# Minibinder design against a Pseudonocardia PRC-barrel protein

A glycine, flanked by two more in a loop, is the most distinctive residue of this site on a PRC-barrel domain-containing protein from Pseudonocardia. Having no side chains, these residues leave their backbone open to a binder, here a 92-residue minibinder. All structures and binding outcomes below come from computation rather than experiment.

Target sequence: MDTGDQVPRLLRATAYSGGGRRIGPIAAVYVDETDRPAWVSILVDPADGERLVPLARSWLYPDRRLVVAVIRRAVEEAPVAPSGHLGAEEEDLLFRYYAHVITPASGRVLPAAVVGARLPRATDPAAVRLRRVTAAAVTAHSEGSGALG

Starting binder: SEEVFEKAKEYFEKYSSVEMEEKDLRDLVNGILDIIADLFKKNGSATFVEVVQKAYEKFKSKTDFDTVEEIVLYTLKAMQQLGLIVVEDANN

Structure prediction before any mutation:
């Protein structure tokens, strides 16, 4: 197993909210142009389709738990994920949707006096096309290790 | 404390789909503030999971987990916006 490749590990994971409530299994991973994971889709209820959740500030534990940095209600109410890739406009809408529900899922909360009142850094989403990856695609890739040429 | 409640109420009214009387929201926010203060006193810090878990144990007879999780988040965002806490990102 490639120790630097996070996509297969994510595809085997189950998502939990920032507060620790189970959400559902990971169905797909969305990677940027450098193949770095940026979003996952979660099967909250198989009948209701997939919900996209940002990987920012999330943590993947060895026991296949992915703790995401959003609350569970936000995932349940999120727009259903489109099939295929995620475009820049769709990503921007999703960032705006999640902006008010980002949790410090894996981080610590400190009194401001302890750390010198650090200011939160402003982050702008990059206009990056995101490619959807599934367990089936990963399995086929691993078996066919050689490129077609 | 009252500044934190008013700010958390703004988040709740703007973004939440949950209906709750102001009295109940105030009880939740104040209980959460007490939990955070206690964790700061004991450990110097808190995690989101710890605050949610303790808040749910305190308030589960009155509301559900998803609502507690949501109000803990709004309380923390209110405290952060008021400069009372900082969040260390475990991913960096």
């Amino acid at each position: 197993m490639d120790t630097g490749d996070q996509v297969p590990r994510l595809l085997r994971a189950t998502a939990y909210s920032g507060g620790g409530r189970r959400i559902g299994p990971i169905a797909a991973v969305y990677v940027d142009e450098t193949d770095r994971p940026a979003w996952v889709s979660i099967l909250v209820d198989p009948a209701d389709g997939e919900r996209l959740v940002p990987l920012a500030r999330s943590w993947l534990y060895p026991d296949r738990r992915l703790v995401v940095a959003v609350i569970r209600r936000a995932v349940e109410e999120a727009p259903v994920a489109p099939s295929g890739h995620l475009g820049a406009e769709e990503e921007d809408l999703l960032f705006r949707y999640y902006a008010h529900v980002i949790t410090p899922a894996s981080g610590r909360v400190l009194p401001a006096a302890v750390v010198g009142a650090r200011l939160p850094r402003a982050t702008d989403p990059a206009a990056v096309r995101l490619r959807r990856v599934t367990a089936a695609a990963v399995t086929a890739h691993s078996e066919g290790s050689g490129a077609l040429g | 404390s009252e500044e934190v409640f008013e700010k958390a109420k703004e988040y709740f009214e703007k973004y939440s789909s949950v209906e709750m009387e102001e009295k109940d929201l105030r009880d939740l926010v104040n209980g959460i503030l007490d939990i955070i203060a206690d964790l700061f006193k004991k450990n110097g810090s808190a995690t989101f999971v710890e605050v949610v878990q303790k808040a749910y144990e305190k308030f589960k007879s009155k509301t559900d987990f998803d609502t507690v999780e949501e109000i803990v988040l709004y309380t923390l965002k209110a405290m952060q916006q008021l400069g009372l806490i900082v969040v260390e990102d475990a991913n960096n």

Each trial makes replacements in the parent, meaning the best design so far, and is compared with it.

Trial 1. E69N changes a glutamate in the binder's fourth helix that hydrogen-bonds to target S17 and the backbone of G19 and R72, and rests against I71. Swapping it in is predicted to leave a much weaker binder. No reliable bound arrangement emerges. Asparagine is shorter and uncharged, and probably cannot maintain the glutamate's hydrogen bonds.

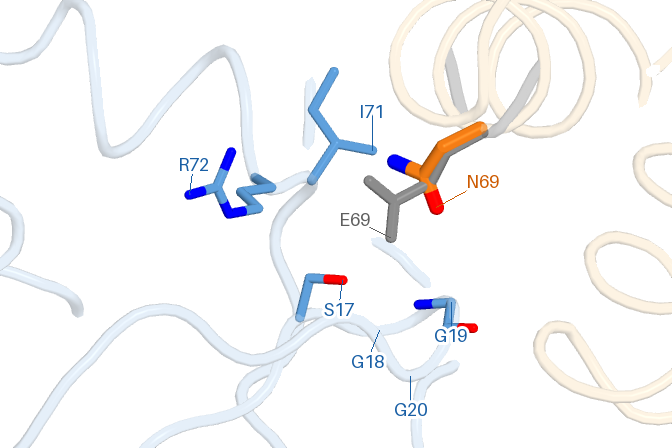
E69N laid onto the parent's pose near target S17, G19, I71 and R72, with the old side chain gray, the new one orange and target residues blue. Throughout, dashed lines are the polar contacts of just the one model drawn; only those that persist from model to model count as bonds in the text.

Trial 2. L73F and N91L replace a leucine lying against target I71, V101 and T103, and an asparagine with no lasting target contact. The pair makes predicted binding weaker. F73 keeps the leucine's partners and adds I102, while L91 only grazes W59. Binder D64 loses its salt bridge to target R73, so the larger ring may shift the helix, though neither replacement is tested alone.

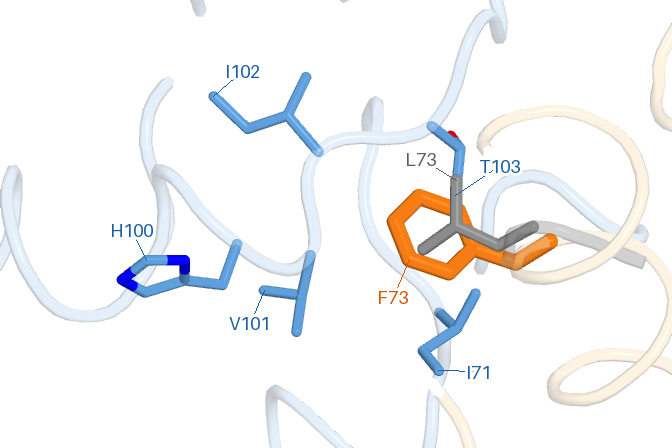
L73F beside target I71, V101, I102 and T103.

Trial 3. E70D shortens a binder glutamate that leans on target I71 and forms a salt bridge with R73. It leaves the predicted hold on the target far looser than the parent's. The complex cannot be modelled with confidence. Since the charge is unchanged, the missing methylene probably matters, helping glutamate cover I71 while reaching the arginine.

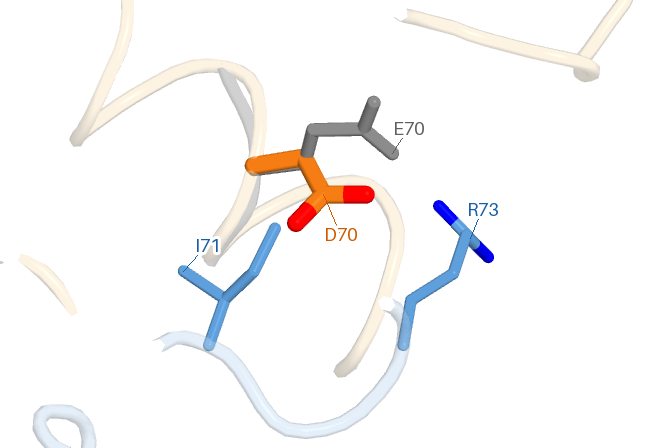
E70D laid onto the parent's pose near target I71 and R73.

Trial 4. L73H and V86F alter the leucine on target I71, V101 and T103, and a strand valine that touches L110 and pairs with its backbone. Swapping them in gives a weaker binder in the prediction. H73 keeps its neighbours and hydrogen-bonds to the backbone of target H100. F86 retains the strand pairing but trades side-chain contact with L110 for V115, and binder I85 also loses L110. A polar ring on a greasy patch or poorer coverage of L110 could be responsible.

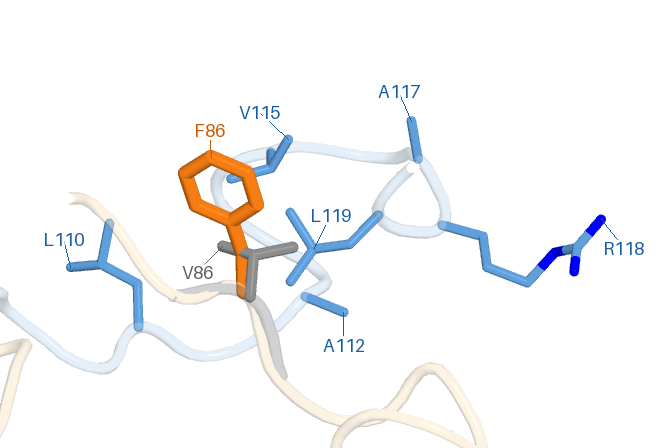
V86F beside target L110, A112 and V115.

Trial 5. F48M and Y74T replace a ring spanning target G18, G19, T103 and P104, and a tyrosine that just brushes H100. Together they make computed binding weaker. M48 keeps G18 and T103 and gains a backbone hydrogen bond with A105, but leaves G19 and P104; T74 makes no steady contact. Binder S17 and D66 lose their links to target E77 and R72. A flexible methionine may seat the binder less well than a flat ring.

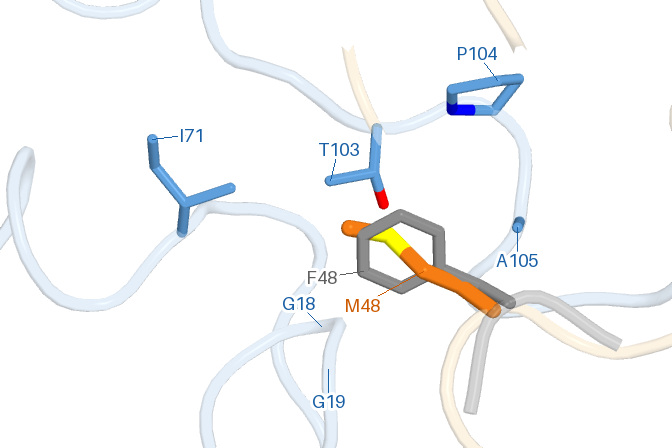
F48M among target G18, G19, T103, P104 and A105.

Trial 6. L73V, Y74Q and D89E change the leucine on target I71, V101 and T103, the tyrosine near H100, and an aspartate salt-bridged to R57. They leave the modelled hold looser than the parent's. V73 and E89 keep the same partners, and Q74 has none that persist. Valine may fill the space less fully, but the contacts offer no clear explanation.

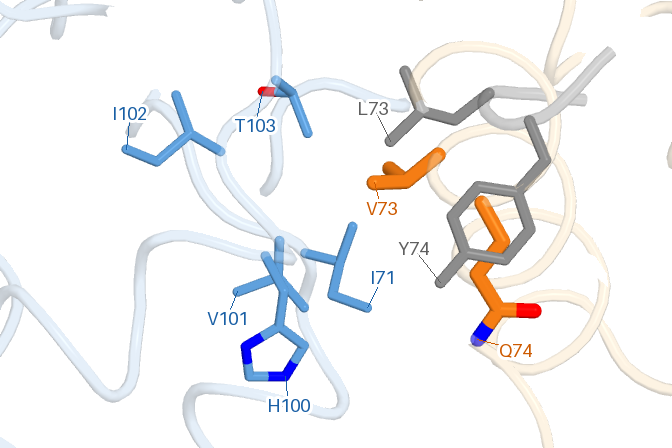
L73V and Y74Q near target I71, H100, V101 and T103.

Trial 7. A46H, F65E and E69Q replace an alanine paired with the backbone of target V109, a ring against G19 and R21, and the glutamate bonded to S17, G19 and R72. Swapping in all three is expected to leave a much weaker binder. No trustworthy pose is found. Loss of the charge at binder position 69 would fit trial 1, but the other replacements may contribute.

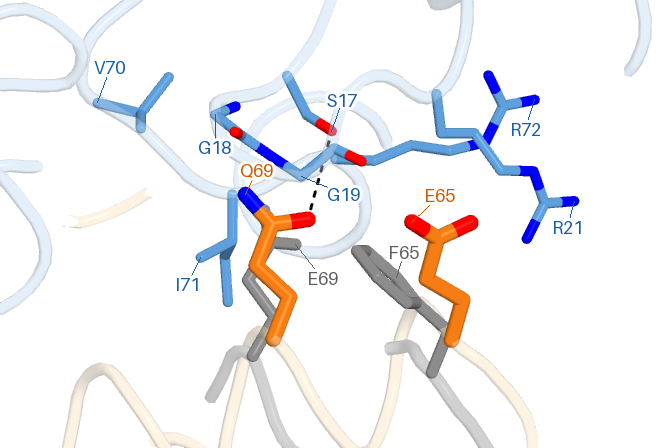
E69Q and F65E near target S17, G19, R21, I71 and R72.

Trial 8. D89F replaces the binder strand aspartate that forms a salt bridge with target R57. It makes predicted binding stronger, and the variant becomes the parent. F89 lies against R57, P104 and G107. A ring can cover the flat face and aliphatic stem of an arginine, which probably repays more than an exposed salt bridge.

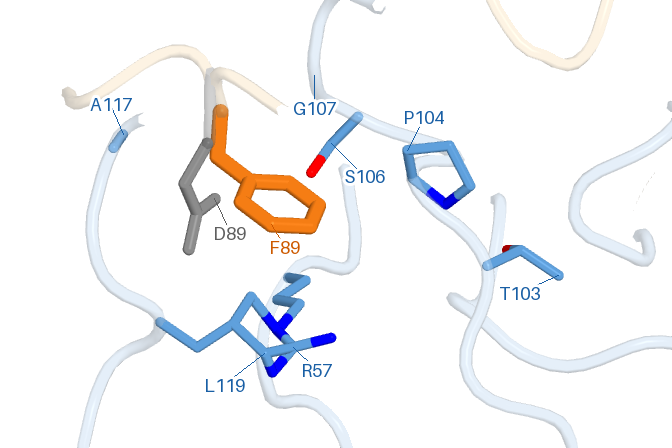
D89F beside target R57, P104 and G107.

Trial 9. Y15P, F65E and E70D alter a tyrosine on target H100, the ring on G19 and R21, and the glutamate on I71 and R73. They leave the predicted hold far looser than the parent's. P15 hardly reaches the target, and E65 keeps only R21. D70 retains the salt bridge but loses I71, supporting the reading of trial 3. Proline may also disturb the binder's first helix.

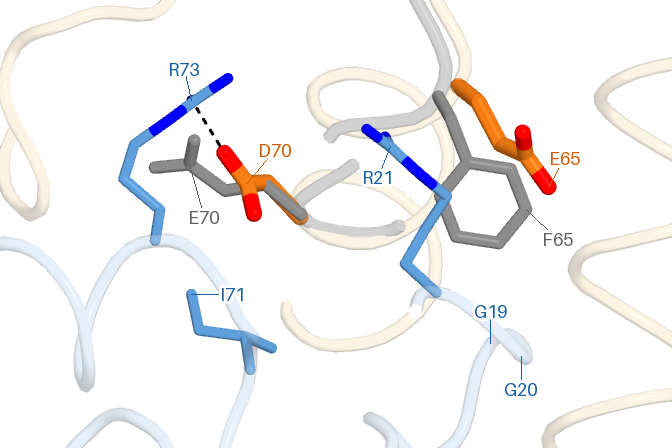
F65E and E70D near target G19, R21, I71 and R73.

Trial 10. S45V and V86M replace a loop serine that skims target R108 to L110, and the strand valine now touching L110 and V115. Swapping them in yields a much weaker predicted binder. V45 settles against R108 and L110. M86 keeps the backbone pairing and V115 but loses side-chain contact with L110, as F86 did. Compact valine may suit this strand better, although the contacts hardly explain so large a drop.

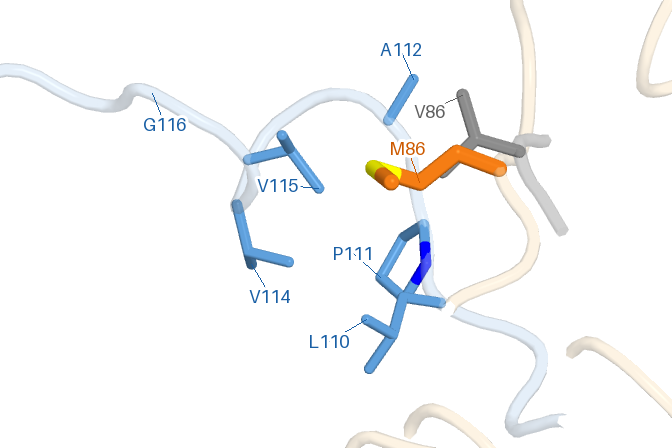
V86M beside target L110, A112 and V115.

Trial 11. F48Q and I85W change the ring between the target's glycine loop and P104, and an isoleucine against V109 and L110. They make computed binding much weaker. The binder finds no dependable placement. Glutamine gives up a broad nonpolar face and tryptophan may crowd the strand, so either could be the cause.

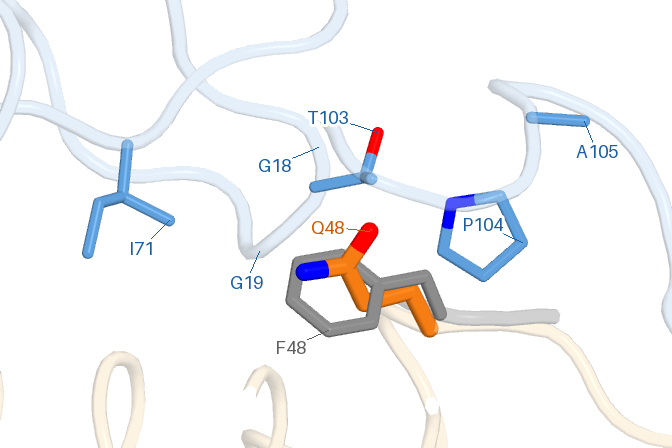
F48Q near target G18, G19, T103 and P104.

Trial 12. F48Y adds a hydroxyl to the binder ring on target G18, G19, T103 and P104. It leaves the predicted hold about as it was, and the parent is retained. Y48 gives up G19 and gains A105, while binder E69 loses its bond to the backbone of target R72. Unlike methionine, tyrosine stays on P104, suggesting that an aromatic face there is what counts.

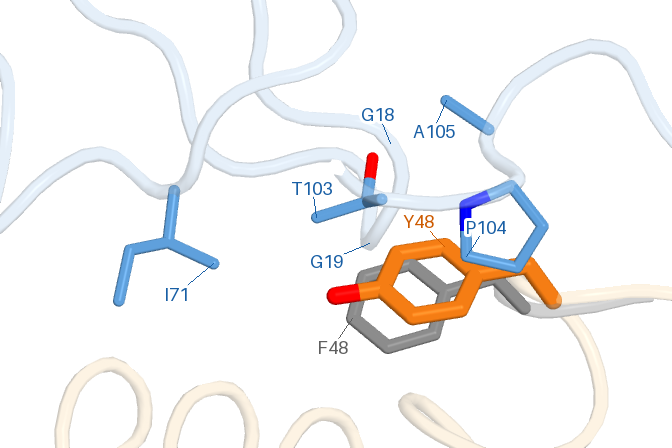
F48Y among target G18, G19, T103, P104 and A105.

Trial 13. F65E and A90F replace the ring on target G19 and R21, and an alanine that lightly touches S106 and G107. Swapping them in is predicted to give a stronger binder, and both are carried forward. F90 covers W59, S106 and G107 and hydrogen-bonds to S106 backbone to backbone, while E65 touches only R21. The new aromatic contact is the likelier source of the gain, though it is not isolated. F65E alone probably does not account for trials 7 and 9.

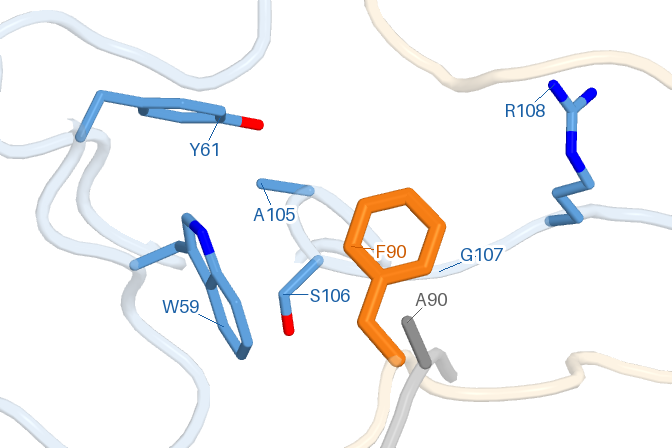
A90F beside target W59, S106 and G107.

Trial 14. G44S, V49F and E65P alter a glycine barely reaching target L110 and P111, a valine on G19, and the glutamate on R21. They make modelled binding stronger, and all three enter the parent. S44 remains marginal and P65 stays on R21. F49 extends over G19 and G20, and binder Q53 gains a hydrogen bond to the backbone of G19. A ring lying on bare backbone may help, as may proline stiffening the start of the fourth helix.

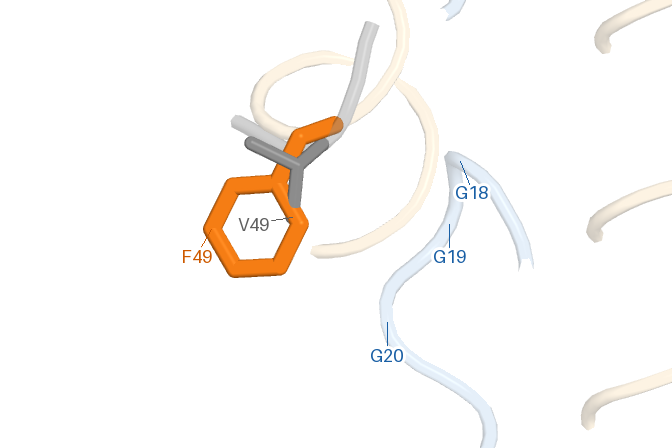
V49F beside target G18, G19 and G20.

Trial 15. F40M, Q53M and E70W replace a ring on target V109, L110 and P111, the glutamine bonded to G19, and the glutamate on I71 and R73. They leave the computed hold far looser than the parent's. M40 keeps the same partners, but M53 loses the hydrogen bond, and W70 touches I71, R73 and V101 without a salt bridge. Added nonpolar contact apparently fails to replace those polar links, though the cause cannot be assigned to one position.

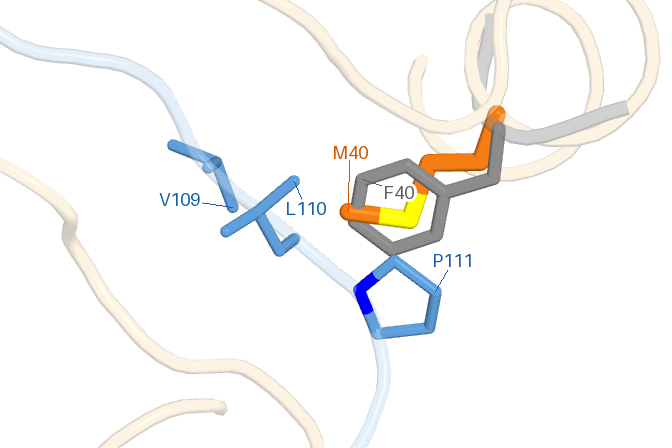
F40M beside target V109, L110 and P111.

The best design comes from trial 14 and carries G44S, V49F, F65P, D89F and A90F. Its interface is confidently modelled, and it is predicted to bind far better than the start.

Final binder: SEEVFEKAKEYFEKYSSVEMEEKDLRDLVNGILDIIADLFKKNSSATFFEVVQKAYEKFKSKTDPDTVEEIVLYTLKAMQQLGLIVVEFFNN

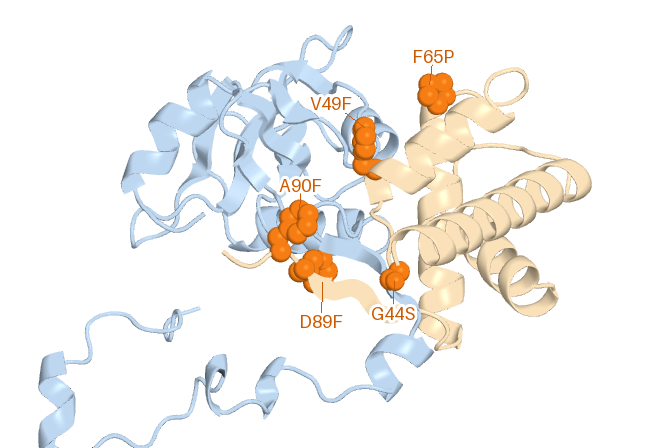
The final complex, with the target pale blue, the binder pale orange and side chains that differ from the start as orange spheres.

The predictions favor glutamates at binder positions 69 and 70, the first bonding to target S17 and nearby backbone, the second spanning I71 and R73. They also favor aromatic rings: phenylalanine or tyrosine at 48 against target P104, phenylalanine at 89 against R57, and, on less direct evidence, phenylalanines at 49 over the glycine loop and at 90 against W59. Binder A46, L84, V86 and E88 supply backbone pairing along target R108 to A112, with F40 and I85 covering V109 and L110.

The clearest thing to avoid is shortening either glutamate. Leucine at binder position 73 and valine at 86 also appear worth keeping, although their alternatives were only tried alongside other replacements.